Mutations in a minibinder designed against Vibrio flavodoxin

Target, flavodoxin from Vibrio: MNHPLPSVIDDKNQWLLDQVNVEFPTKESLIGRDLYQTALTEKQYKMWSGDTSLAPVVDELYLVDFHRLTIMFSILQAKQWPAEQDQAHLIEFFTQIILSDAHQLYVGFHGNTPVTAAIVTDKDESVLISDIVIPPTDNAQFKSSFCQQILTLKENVNLDNLWVEV

Starting binder, 68 residues: MKKELEKEFRKAFSQLLKPAAKDKISSEMFDIIEEFLEVYYSFRTSTGDPDELWERAEELFEEFKKLQ

In silico complex, binder last:
């Protein structure tokens, strides 16, 4: 199915890139922003068509509302870049996020270990699940199951216009 | 005045975050980074007195240095 990409993608990207658009940003956070921005050119998206009966794949799933979880979220995201110096810059970038109701951050756990992360943007009748981090897995349904766990936690999600980053 | 404090907050937080990409962050260091982020977040969202927030941030930064 070849649908035009929804504006919620641009909304999320602009919101996140703007978190370091301040008078005195650190060089590290700006390098992290540029690394993130470069990676955006390779991202692909598809409409949600998954089965809502998938079994859960993480033990605990939290909406990020404490700063410990923000730090864990940032580390999980940064690990997507293989170089340790890039990871440090991206941690500085992601920790600049000011939480908002329109852009909800999630972290999933196996026991005491954070292993999954995502951003959910809900705006203008469109929903986007993006910036999805999962552990290495042989389970082809892991990402879909993680997304389903997020959807179970949220209320009033418009499933007819839900997009997922591939 | 608030602009100068924001610059100092950002410089200090950047120093605290440098070990975060490494395996050698103790739980005590993580707790300090977490509290610093809470104070810095309050500063960025204008929740509280900026001078009091910076005073607490300086205390946390000095505590962090003692752990290194």
């Amino acid at each position: 199915m070849n649908h035009p990409l929804p504006s919620v993608i641009d909304d999320k990207n602009q919101w996140l890139l703007d978190q370091v658009n301040v008078e005195f940003p650190t060089k590290e956070s700006l390098i992290g922003r540029d690394l993130y921005q470069t990676a955006l050119t390779e991202k692909q998206y598809k409409m949600w068509s998954g089965d809502t009966s998938l079994a859960p794949v993480v033990d605990e799933l939290y909406l990020v509302d404490f700063h410990r979880l923000t730090i864990m979220f940032s580390i999980l995201q940064a690990k997507q870049w293989p170089a340790e110096q890039d990871q440090a810059h991206l941690i500085e970038f992601f920790t600049q996020i000011i939480l908002s109701d329109a852009h909800q951050l999630y972290v999933g756990f196996h026991g005491n270990t954070p292993v999954t992360a995502a951003i959910v943007t809900d705006k203008d009748e469109s929903v986007l699940i993006s910036d999805i981090v999962i552990p290495p897995t042989d389970n082809a349904q892991f990402k879909s199951s993680f997304c389903q766990q997020i959807l179970t936690l949220k209320e009033n999600v418009n499933l007819d216009n839900l997009w997922v980053e591939v | 005045m608030k602009k100068e404090l924001e610059k100092e907050f950002r410089k200090a937080f950047s120093q605290l975050l440098k070990p975060a990409a490494k395996d050698k962050i103790s739980s005590e260091m993580f707790d300090i980074i977490e509290e610093f982020l809470e104070v810095y977040y309050s500063f960025r969202t204008s929740t509280g007195d900026p001078d009091e927030l910076w005073e607490r941030a300086e205390e946390l930064f000095e505590e962090f240095k003692k752990l290194q």

All structures here are computed, and each effect on binding is a judgment drawn from a model's assessment of the interface rather than from measurement.

1. K7E is predicted to be damaging relative to the starting binder, which remains the template (the best design so far). Lysine and glutamate at this position in the binder's first helix both rest against target F24, so the contacts do not explain the loss. A negative charge may be unwelcome near the target's acidic E23.

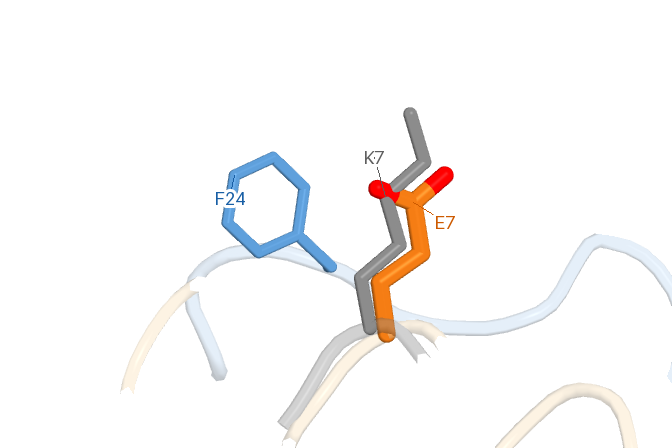
K7E beside target F24, with the old side chain gray, the new one orange and target residues blue, as in all close-ups. Here and below, any dashes link polar atoms that lie close in one sampled model; the text goes by what most predictions agree on, which may be fewer bonds.

2. F13G/K18E/Y41W comes out far behind in the prediction and is discarded. In the template, binder F13 lies on target T95, K18 pairs with target E28, and Y41 touches target H67 and I98 while hydrogen bonding to the L99 backbone. The model cannot place the candidate reliably. Helix weakening by glycine, charge repulsion and tryptophan's bulk are all possible causes.

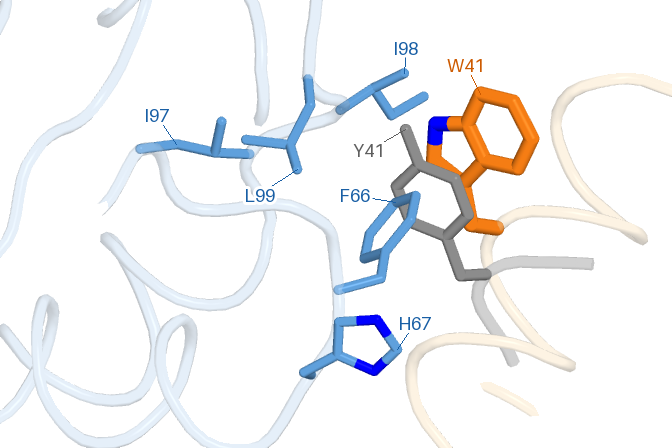
Y41W with target F66, H67, I97, I98 and L99.

3. E34A is predicted to be advantageous and becomes the template. In the binder's second helix, glutamate touched target H67 and formed a salt bridge with target R68, whereas alanine only packs against R68. The contacts alone do not account for the gain. Alanine favors helices, and it may spare the cost of stripping water from a charged group.

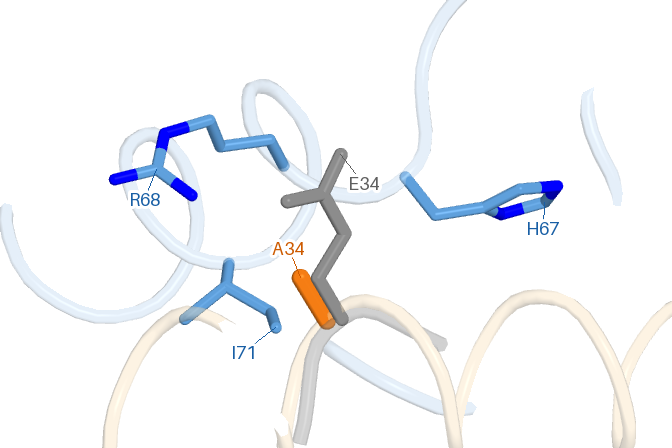
E34A with target H67, R68 and I71.

4. With L17Q/K22R, the binder is much less likely to bind, by the model, and the template stands. Binder L17 lay against target I91 and E92, while K22 only grazed target E84. No dependable pose emerges for the candidate. A polar amide beside I91 is a plausible cause, though the mutations are not separated.

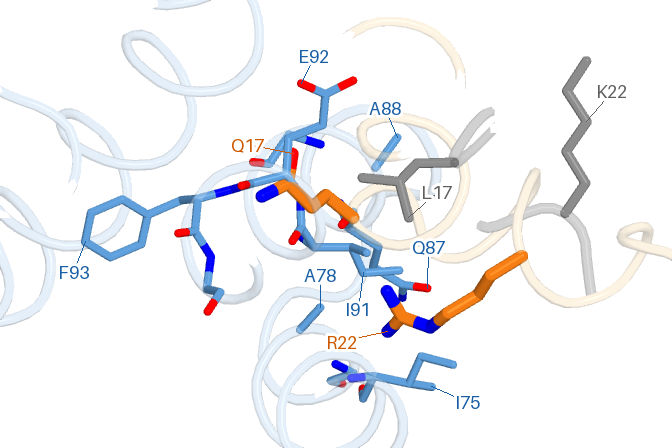
L17Q/K22R laid onto the template's pose, with target I75, A78, K79, Q87, A88 and H89, and I91 through F94.

5. L17R/A21F/I33M falls far behind in the prediction and is dropped. The template's L17 meets target I91 and E92, its A21 meets target A88, and its I33 meets target I71. The candidate's placement is too uncertain to assign new contacts. Arginine and phenylalanine, a helical turn apart, may crowd a closely fitting surface.

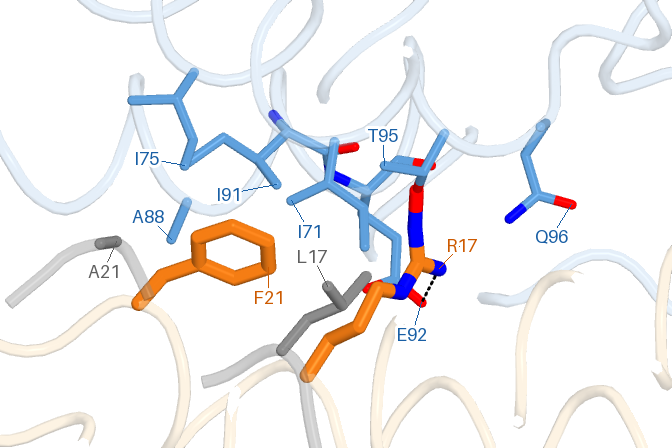
L17R/A21F with target I71, I75, A88, I91, E92, T95 and Q96.

6. F13H/L17V comes out ahead in the prediction and is carried forward. Where phenylalanine only packed against target T95, histidine hydrogen bonds to it and touches target E92 and Q96, which suits this polar patch. The shorter valine keeps target E92 but leaves I91. Binder A20 now reaches target I75 and I91, and binder L37 trades target T70 for T95, while the salt bridge from binder K18 to target E28 disappears. The helices may be seated better, but neither mutation can be credited alone.

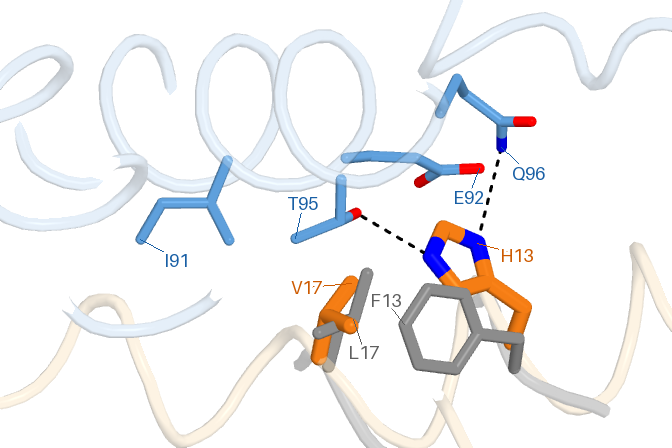
F13H/L17V with target I91, E92, T95 and Q96.

7. K3G/F30A is predicted to be severely damaging, so the template is kept. Glycine gives up the salt bridge to target E23 and scarcely reaches target F24. Binder F30 covered target R68, I71 and M72, but alanine only brushes R68. Lost charge pairing and lost hydrophobic cover could each contribute.

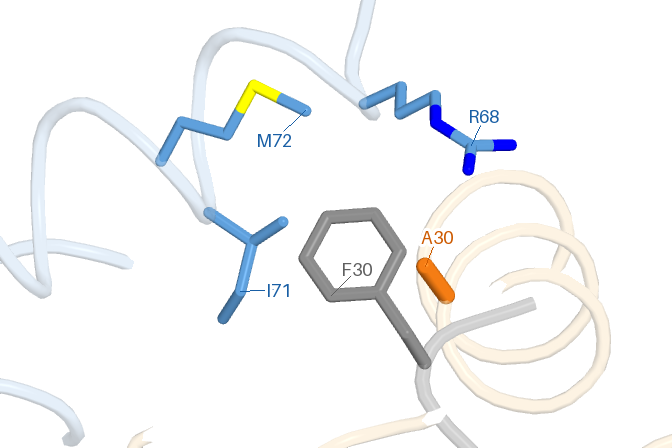
F30A with target R68, I71 and M72.

8. R10Y/F30Q makes binding much less likely, by the model, and is not retained. Tyrosine keeps arginine's packing on target V22 and F24 but loses its hydrogen bond to target Q96. Glutamine makes no persistent contact in place of F30, and binder A20 leaves target I91. Uncovering target I71 and M72 may again be costly, although R10Y could share the blame.

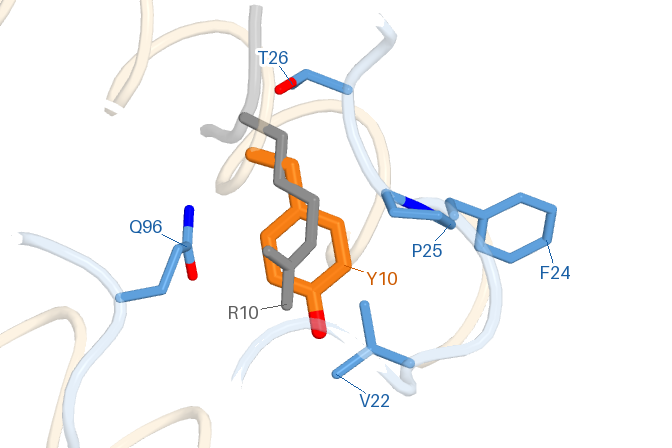
R10Y with target V22, F24, P25, T26 and Q96.

9. S14H/A20I/Y41E is predicted to be advantageous and becomes the new template. Histidine preserves serine's hydrogen bond to target E92 and adds packing against target E28 and E92. Isoleucine offers more hydrophobic surface than alanine to the same target residues, I75 and I91. Glutamate keeps target I98 and exchanges tyrosine's bond to the target L99 backbone for one to target H67. Binder E38 and R44 also gain hydrogen bonds to the target backbone, at H67 and Q19 respectively. The gain belongs to the set as a whole.

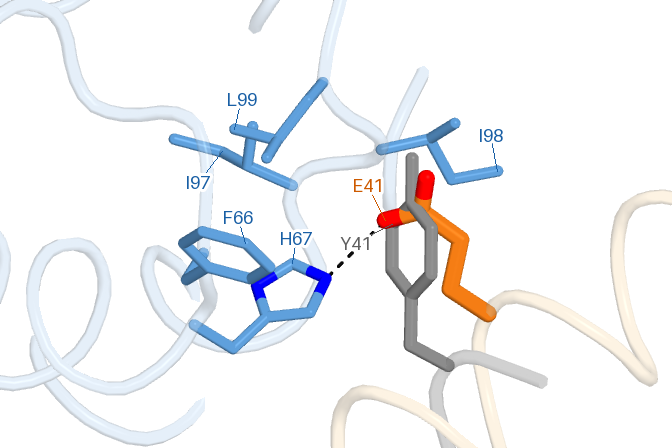
Y41E with target F66, H67, I97, I98 and L99.

10. K3N/V17R comes out far behind in the prediction and is set aside. Asparagine loses the salt bridge to target E23. Arginine forms one with target E92 and touches I91, but gives up valine's contact with target T95, and binder H13 separates from E92. A long, charged side chain may fit poorly here, although the loss at position 3 could matter as much.

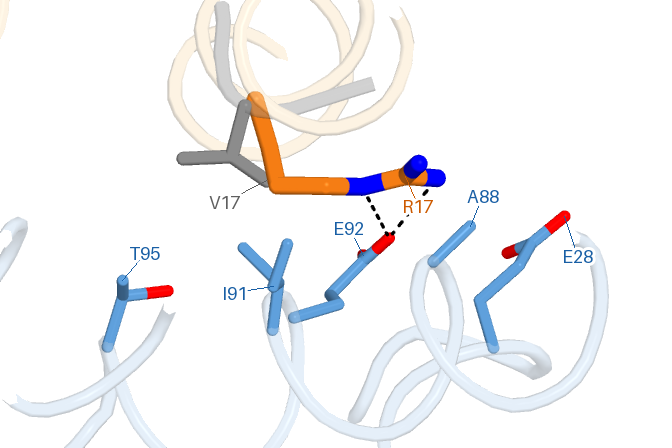
V17R with target E28, A88, I91, E92 and T95.

11. A34E is predicted to be damaging, and alanine stays. Glutamate regains its contact with target H67 and its salt bridge with target R68, where alanine merely packs. This reversal agrees with candidate 3: in both backgrounds the model prefers the small, neutral residue, so an added salt bridge need not mean a better design.

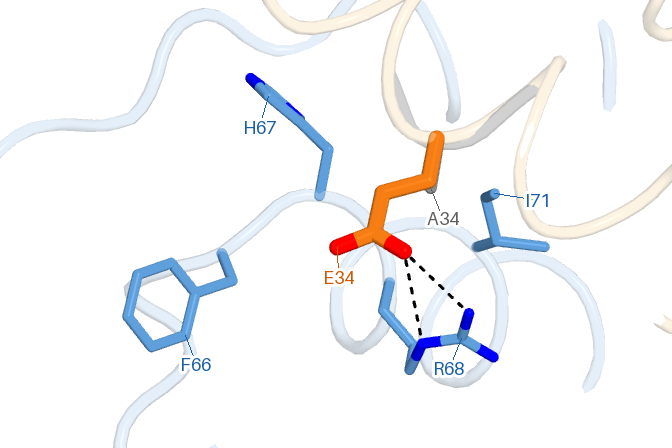
A34E with target F66, H67, R68 and I71.

12. K7Q/K22D is predicted to be tolerated, with essentially no change, and the template is kept. Glutamine rests on target F24 as lysine did. Aspartate loses the salt bridge between binder K22 and target E84 and finds no lasting partner. Unless the effects cancel, that bridge contributes little and position 7 accepts a neutral residue.

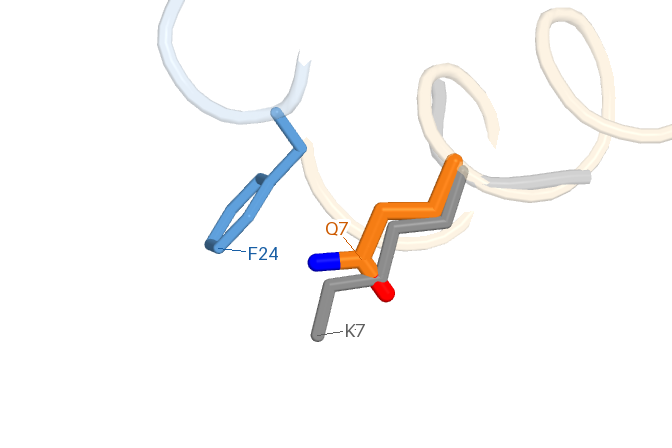
K7Q with target F24.

13. R10W/H13Y leaves the binder far less likely to bind, by the model, and is rejected. Tryptophan lies on target F24, P25 and T26, abandoning arginine's contact with target V22 and its hydrogen bond to the F24 backbone. Tyrosine retains histidine's bond to target T95 and contact with Q96 but loses E92. Two bulky rings a turn apart may sit poorly here.

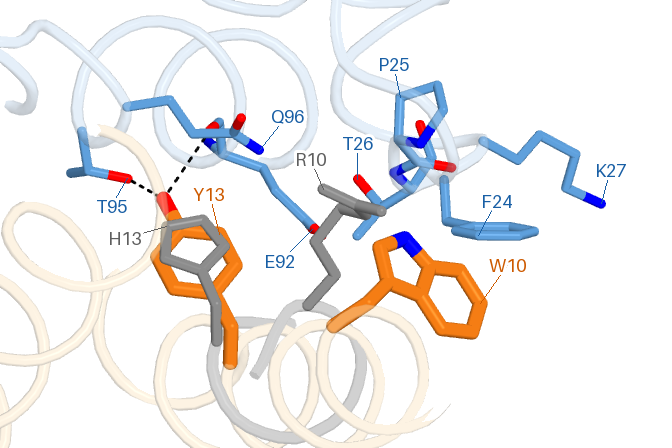
R10W/H13Y with target F24, P25, T26, K27, E92, T95 and Q96.

14. K22R/D31S/L37E is predicted to be strongly damaging and is not adopted. Arginine preserves the salt bridge to target E84, while serine reduces the one with target R68 to a hydrogen bond. Glutamate touches target H67 and I71 as leucine did but loses T95, and binder H13 lets go of target E92, T95 and Q96. A charge against hydrophobic I71 is a likely cause, though it is not isolated.

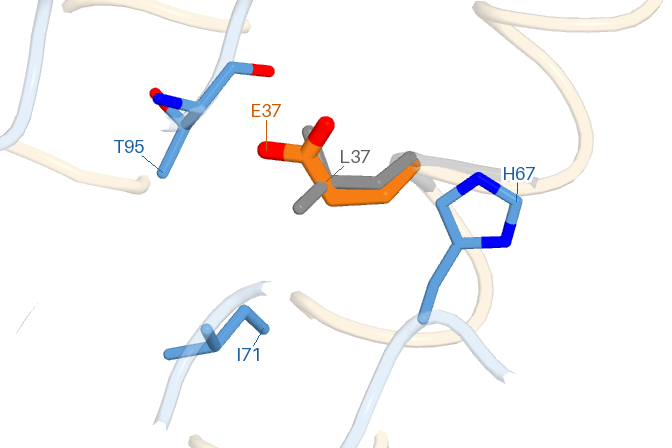
L37E with target H67, I71 and T95.

15. F30M comes out about level in the prediction, so phenylalanine stays. Methionine keeps target R68 and I71 but not M72. Hydrogen bonds appear from binder R10 to target Q96 and from binder S27 to target R68. A long, flexible hydrophobic side chain apparently can stand in for the ring.

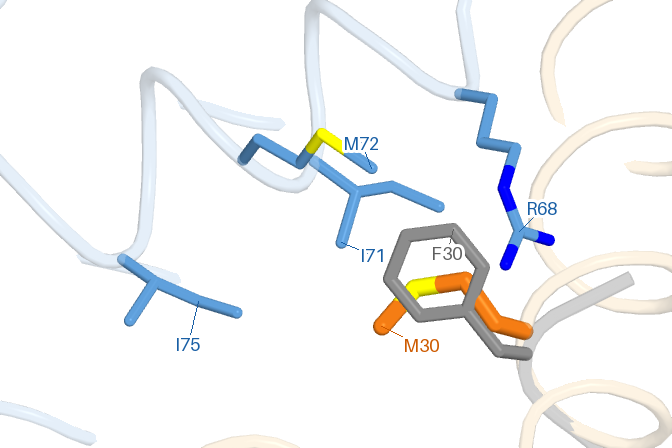
F30M with target R68, I71, M72 and I75.

16. F30L/E41R lands far behind in the prediction, leaving the template unchanged. Leucine loses target M72 and keeps R68 and I71, just as the tolerated methionine did. Arginine reproduces glutamate's contacts with target H67 and I98, but binder E38 loses its bond to the H67 backbone and binder R10 shifts from target V22 to P25 and T26. The charge reversal is suspect, although leucine's branched shape could also be responsible.

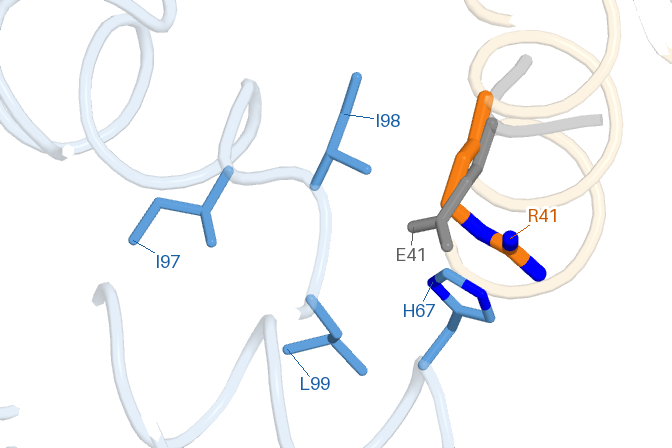
E41R with target H67, I97, I98 and L99.

The best design is candidate 9, which carries F13H/S14H/L17V/A20I/E34A/Y41E. It comes out far ahead of the starting binder in the prediction, and its interface is modelled with confidence.

Final binder: MKKELEKEFRKAHHQLVKPIAKDKISSEMFDIIAEFLEVYESFRTSTGDPDELWERAEELFEEFKKLQ

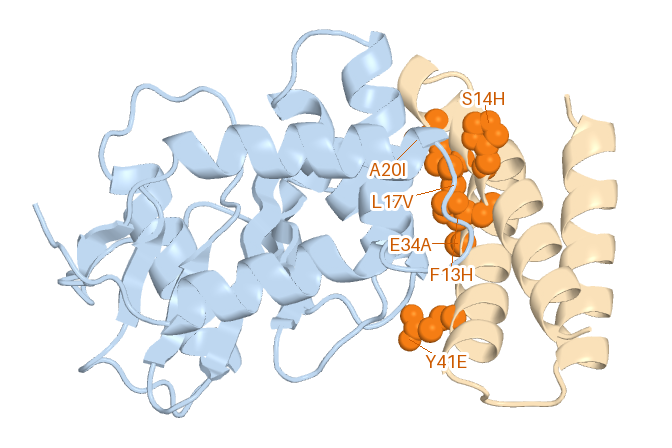
The final complex, with the target pale blue, the binder pale orange and side chains that differ from the start as orange spheres.

For this target, the predictions favor a hydrophobic center bordered by polar contacts. Binder I20, F30, I33 and L37 cover target I71, M72, I75 and I91, with methionine an acceptable alternative at 30. Compact V17 and A21 lie along the target helix bearing A88, E92 and T95, and histidines at binder positions 13 and 14 hydrogen bond to target T95 and E92. At one edge, binder K3 pairs with target E23 and binder R10 bonds to the target F24 backbone. Along the second helix, binder D31 pairs with target R68, E38 and E41 bond to target H67, and R44 bonds to the backbone of target Q19 and Q96. Binder position 22 appears permissive.

The clearest preferences, from single mutations, are for alanine over glutamate at binder position 34 and lysine over glutamate at 7. More tentatively, because the mutations came in groups, the predictions disfavor losing lysine at 3, aromatic rings at 10, long polar side chains at 17, small or polar ones at 30, an acid at 37, and arginine or tryptophan at 41.